Nanobody mutations against a mite fatty acid-binding protein

The target is the fatty acid-binding protein of Tyrophagus putrescentiae.

Target sequence: MVQLNGSYKLEKSDNFDAFLKELGVNFVTRNLAKSASPTVEVIVDGDSYTIKTSSTLKNSEIKFKLGEEFEEDRADGKKVQTSVTKEGDNKLVQVQKGDKPVTIVREFSEEGLTVTATVNGVTSVRFYKRQ

Starting nanobody, numbered sequentially along the chain: QVQLQESGGGLVQAGDSLRLSCTTSGSIFRINLMGWFRQAPGEEREFGASITSGGRLLYADSVKGRFTISRDNAKNTVYLQMNSLKAEDTAVYYCAAVKGLFVSDSDDNVYWGQGTQVTVSS

Predicted complex (target, then binder):
Amino acid sequence: MVQLNGSYKLEKSDNFDAFLKELGVNFVTRNLAKSASPTVEVIVDGDSYTIKTSSTLKNSEIKFKLGEEFEEDRADGKKVQTSVTKEGDNKLVQVQKGDKPVTIVREFSEEGLTVTATVNGVTSVRFYKRQ
Amino acid sequence: QVQLQESGGGLVQAGDSLRLSCTTSGSIFRINLMGWFRQAPGEEREFGASITSGGRLLYADSVKGRFTISRDNAKNTVYLQMNSLKAEDTAVYYCAAVKGLFVSDSDDNVYWGQGTQVTVSS
Repeated sequence: MVQLNGSYKLEKSDNFDAFLKELGVNFVTRNLAKSASPTVEVIVDGDSYTIKTSSTLKNSEIKFKLGEEFEEDRADGKKVQTSVTKEGDNKLVQVQKGDKPVTIVREFSEEGLTVTATVNGVTSVRFYKRQ
Repeated sequence: QVQLQESGGGLVQAGDSLRLSCTTSGSIFRINLMGWFRQAPGEEREFGASITSGGRLLYADSVKGRFTISRDNAKNTVYLQMNSLKAEDTAVYYCAAVKGLFVSDSDDNVYWGQGTQVTVSS
């Protein structure tokens, strides 16, 4: 069983600029976001989840129950309806609805957290090392 | 009218230090993120360093440990202290004042300076 609770620090990032560009984030904000090194904290209490993202630029937090839709404030400034489901023991699948739907897959391992985000066929993969 | 004026560029040798200054007029300095971007010949403009109005710092990996951004609120001025300069630091350095971090598709959220050339010879 992989422990989901924990703190995870960004270590590797692939194609994040292209993902943000496809999402509609402007050049300056993409450059700042690309240079940030966020930490993700995951807190699990039964089927209730809290995911906190902290960086020099911005702190954010989502709270949800698996399978229950909620309103999320997205990085591009839009409010989107979001749901999260769990696949197996180690994978969270987040779907953000709207004009540009986004799928975010968080896969947990002993080494850390791999976040795969896709919009309009543009995929970013970011790895956060377990602290 | 907001104007950002950079100064302090020039020709230096690898290993040298140089300090850039950026001065604004009006209150823009106190309410916005201030930063430095750079553009090498034939390349896109890239982020170097920034400081929020509250004093939080952010550096690109390529300059971390070598460059220091700081602010003098009395002079409405930000500084970029550049140490251990390398040939790859050669670029036009632009001061920027950023009004909002998450404005989609619009570039209207940034005031740019005119740029100051930094050239680092081997």

All structures and binding effects here are model predictions, so experiments might show something different.

1. Q: What does V103P do in the binder's CDR3? A: Predicted binding is unchanged. Valine only grazes target N26, and proline rests against it more fully, to no evident benefit. The starting nanobody remains the working design.

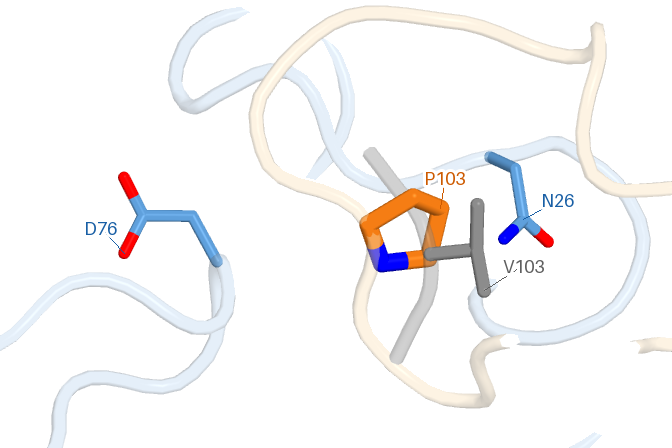
V103P near target N26 and D76, with the old side chain gray, the new one orange and target residues blue. Only one of the repeated predictions is pictured each time, with dashes for its possible hydrogen bonds; the text follows the consensus of the predictions, so the two can differ.

2. Q: How does D105Y, also in CDR3, fare? A: It is expected to make little difference and is not kept. Aspartate makes a backbone hydrogen bond with target G24. Tyrosine instead bonds to target N26 and K58 and lies against V25, T29 and A75 to G77. Binder F102 loses target T29, which may offset these gains.

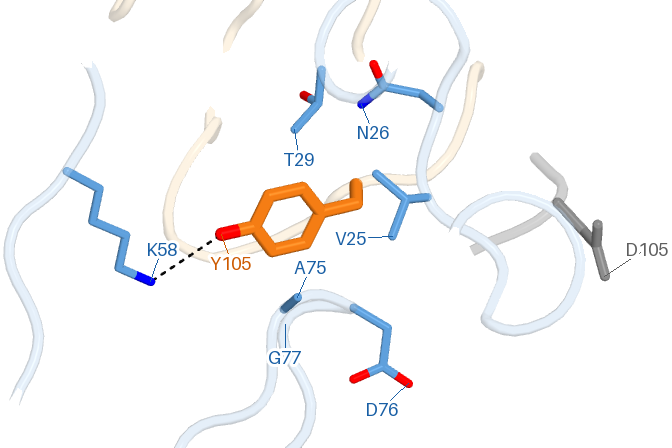
D105Y among target V25, N26, T29, K58 and A75 to G77, with the old binder overlaid on the new pose.

3. Q: What happens with L101P in CDR3? A: Predicted binding stays about the same, and leucine is retained. It only brushes target L32 and L57 in this design, so proline, which makes no lasting contact, probably gives up little.

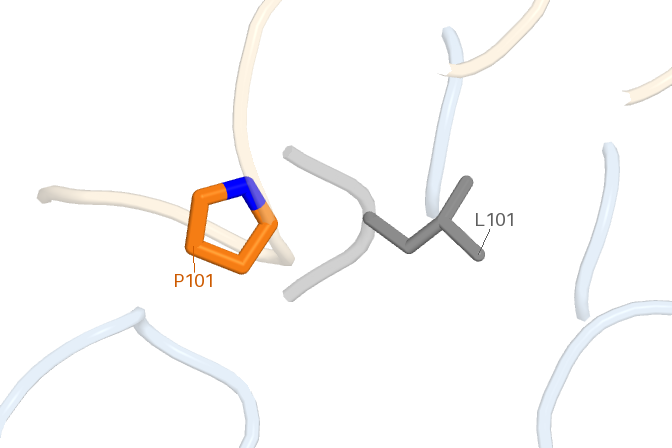
L101P, with the old binder overlaid on the new pose and no target residue close enough to draw.

4. Q: Does L33I in CDR1 matter? A: The mutant is expected to bind about as well and is set aside. Both isomers just skim target L57, so moving the side chain's branch point changes little.

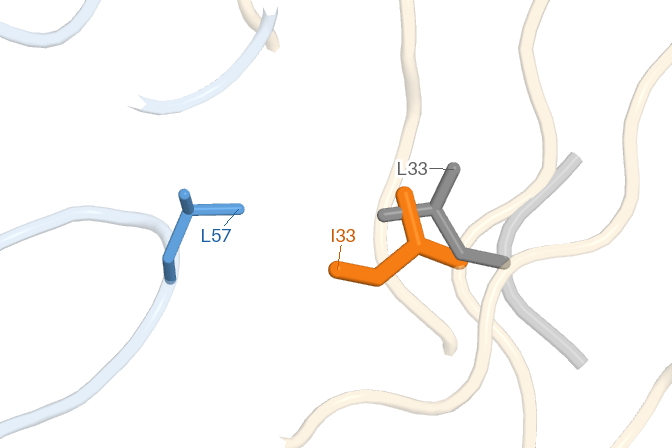
L33I beside target L57.

5. Q: What comes of N109D in CDR3? A: Predicted binding is improved, and this becomes the working design. Asparagine hydrogen-bonds to target N26, whereas aspartate has no stable contact in this mutant. Binder F102, however, gains a backbone bond with target G77, so the benefit may come indirectly, from how the loop sits.

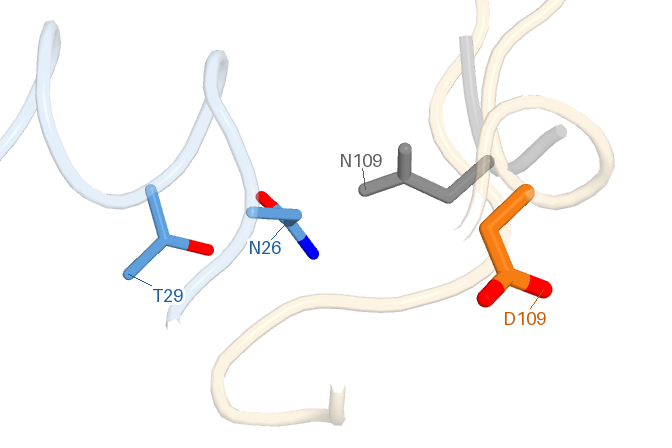
N109D with target N26 and T29.

6. Q: How do L101F and F102Y act together in CDR3? A: They are expected to hurt and are dropped. Binder L101 now touches target T29, while F102 nestles against T29, L57, K58 and A75 and bonds to G77. Both replacements make only glancing contact, and binder S104 loses its backbone bond with target D76. The bulkier pair seems to unseat the loop, though neither mutation can be blamed alone.

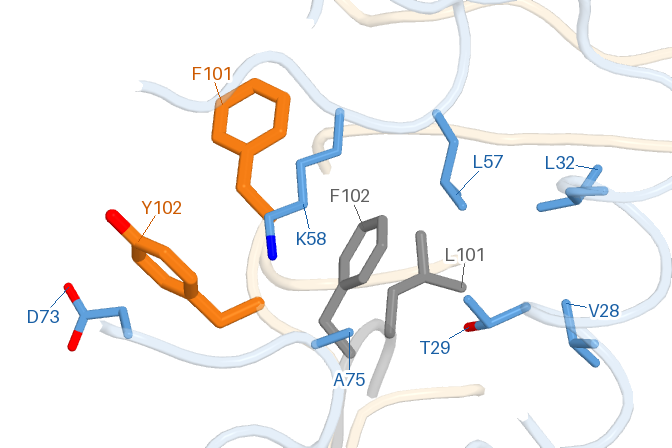
L101F and F102Y with target V28, T29, L32, L57, K58, D73 and A75.

7. Q: What about L58Y in CDR2? A: Predicted binding is essentially unchanged, so L58 stays. Leucine lies against target L32 and S35, and tyrosine against K34 and S35 in a shifted pose. Binder L33 and F37 gain contacts while F47 loses its hold on target N31, L32 and S35, apparently an even trade.

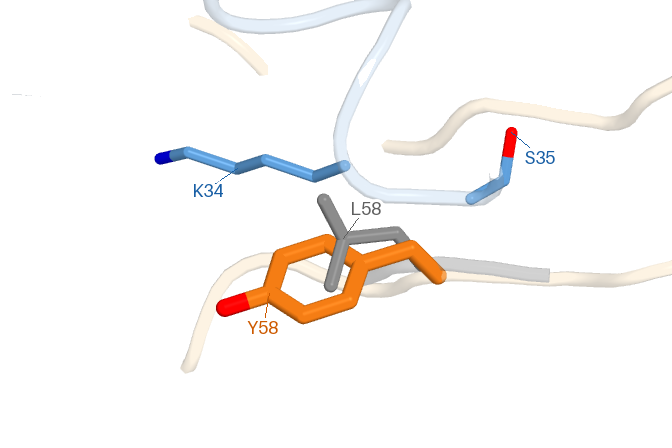
L58Y with target K34 and S35, the old binder overlaid on the new pose.

8. Q: What follows from combining V98I and V103A in CDR3? A: This mutant is expected to be a stronger binder, and both mutations carry forward. Isoleucine keeps valine's contact with target V28, which binder L101 gains and F37 loses. At 103, fleeting contacts give way to backbone hydrogen bonds with target N26 and A75. The smaller alanine may let the backbone approach, but the credit cannot be divided between the two mutations.

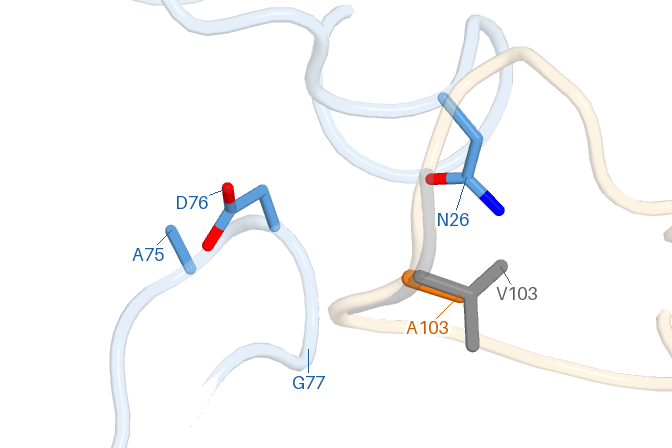
V103A with target N26, A75, D76 and G77.

9. Q: What is the effect of S50Y in CDR2? A: Predicted binding is reduced, and serine stays. Serine hardly reaches target L32, while tyrosine presses on L32 and L57. Other contacts form too, but binder L101 loses target V28. The ring may crowd a hydrophobic patch that CDR3 also uses.

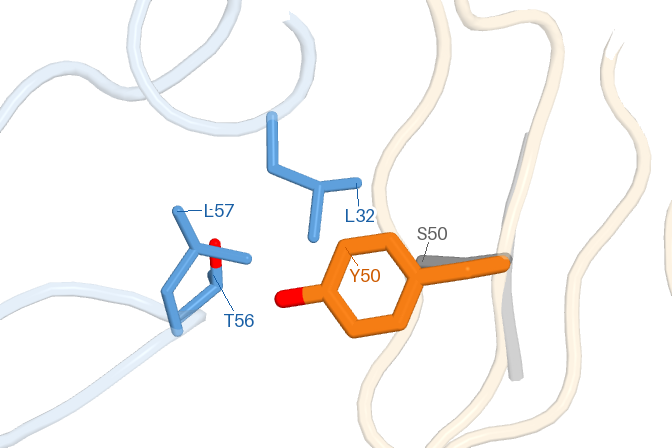
S50Y with target L32, T56 and L57.

10. Q: Where does G100K in CDR3 lead? A: Predicted binding is greatly improved, giving a new working design. Glycine and lysine make the same backbone hydrogen bond to target N26, so the contacts do not explain the gain. Replacing flexible glycine might steady the loop.

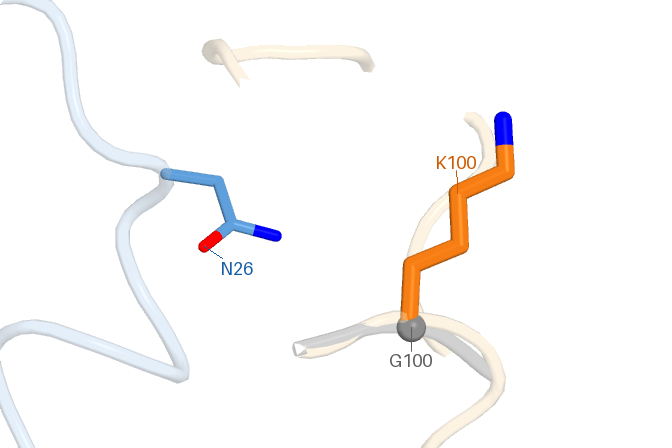
G100K beside target N26.

11. Q: How does the binder respond to L57V in CDR2 with L101Y in CDR3? A: A much weaker binder is expected, and neither mutation is kept. Binder position 57 grazes target T56 either way. L101 lies against target V28, T29 and L32, whereas tyrosine leaves V28, contacts L32 and L57, and bonds to T29 and L57. Binder K100 and F102 lose their bonds to target N26 and T29, suggesting a displaced loop.

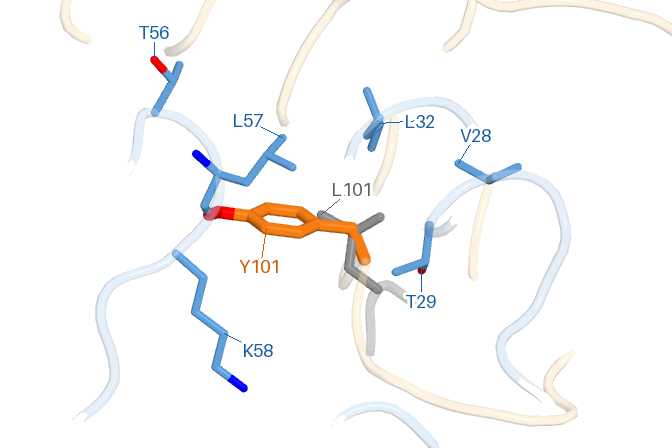
L101Y with target V28, T29, L32, T56, L57 and K58.

12. Q: What do R56W in CDR2 and D109E in CDR3 do as a pair? A: They are expected to hurt badly and are discarded. Arginine touches target T56 and bonds to its backbone, while tryptophan scarcely meets it. D109 bonds to target N26 in the working design, but the longer glutamate finds no steady partner. Binder D108 picks up that bond, yet K100 and D105 lose their backbone bonds. Either mutation could be responsible.

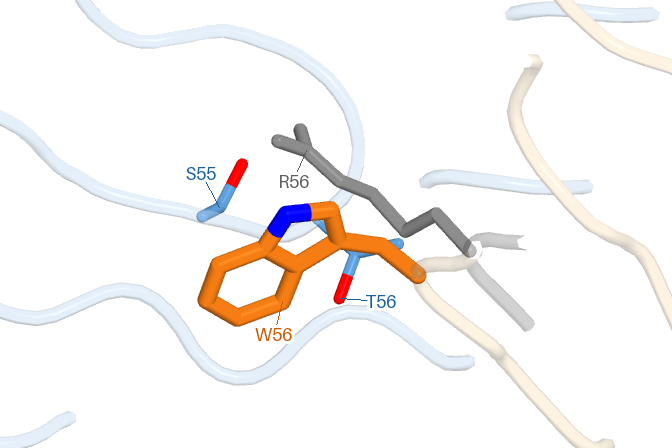
R56W with target S55 and T56.

13. Q: What does S104A change in CDR3? A: Predicted binding is sharply reduced, so serine remains. It holds the backbone of target D76 twice, through its own backbone and its hydroxyl, and alanine keeps only the first bond. Binder K100 and D109 also lose their bonds to target N26, suggesting that the hydroxyl helps position the whole loop.

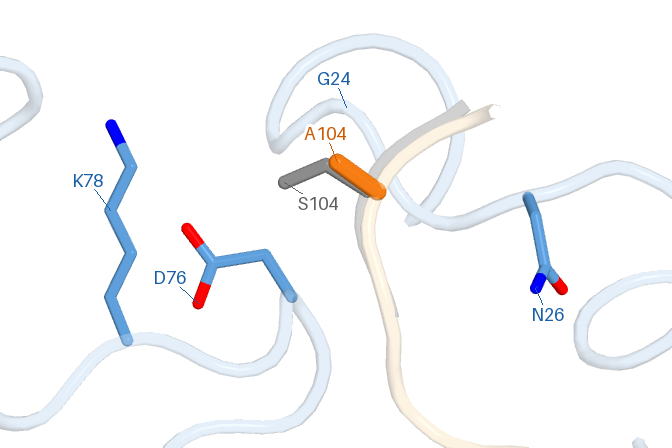
S104A with target G24, N26, D76 and K78.

14. Q: How does L101Y behave on its own? A: It is expected to be a much weaker binder and is not adopted. Tyrosine trades leucine's packing on target V28, T29 and L32 for contact with L57 and a backbone bond to T29. Binder K100 and F102 again lose hydrogen bonds. This mutation alone could thus account for mutant 11, probably because the ring fits poorly here.

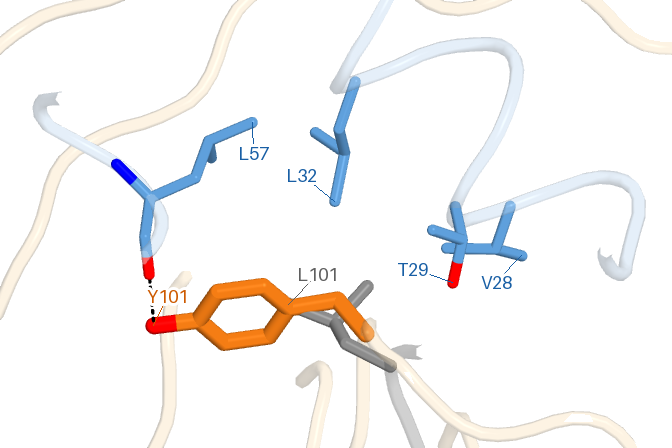
L101Y with target V28, T29, L32 and L57.

15. Q: What results from A103G in CDR3? A: Predicted binding is reduced, and alanine stays. Of alanine's backbone bonds with target N26 and A75, glycine keeps only the first. Its extra flexibility may loosen this stretch.

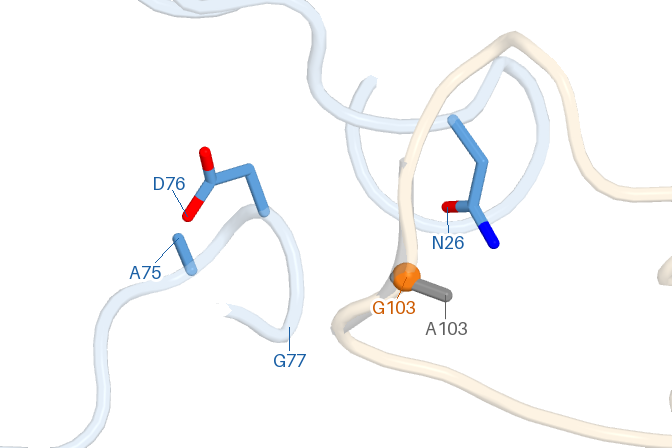
A103G with target N26, A75, D76 and G77.

16. Q: And S104L in CDR3? A: It is expected to hurt greatly and is left out. Leucine leans on target D76 but makes neither of serine's hydrogen bonds, and binder K100 and L101 lose target N26 and V28. As with alanine, a nonpolar side chain seems unable to replace the hydroxyl.

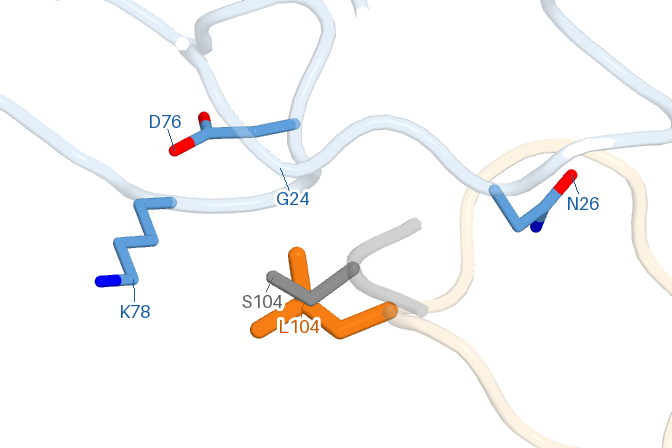
S104L with target G24, N26, D76 and K78.

The best design overall is mutant 10, carrying V98I, G100K, V103A and N109D. It is predicted to bind far more strongly than the starting nanobody.

Final sequence: QVQLQESGGGLVQAGDSLRLSCTTSGSIFRINLMGWFRQAPGEEREFGASITSGGRLLYADSVKGRFTISRDNAKNTVYLQMNSLKAEDTAVYYCAAIKKLFASDSDDDVYWGQGTQVTVSS

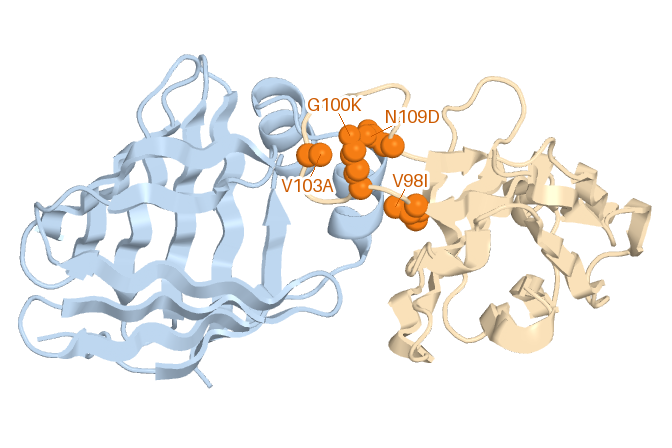
The final complex, with the target pale blue, the binder pale orange and the mutated side chains as orange spheres.

The predictions favor a CDR3 that hydrogen-bonds along two target loops, G24 to N26 and A75 to D76, and on to G77, largely through its backbone. This works best with lysine rather than glycine at binder position 100, small alanine at 103, serine's hydroxyl at 104 and aspartate at 109.

They also favor hydrophobic cover for the target helix. Binder I98, L101 and V110 meet target V28, while F102 reaches from T29 to L57, K58 and A75. Framework F37, F47 and W112 cover target F27, N31, L32 and S35, and in CDR2, L58 adds packing while R56 bonds to target T56.

The predictions argue against tyrosine at binder position 50 or 101, glycine at 103, nonpolar residues at 104, and the pairs L101F with F102Y and R56W with D109E. Extra contacts from a large ring bring no predicted gain in these mutants, and keeping CDR3's hydrogen bonds appears to matter more.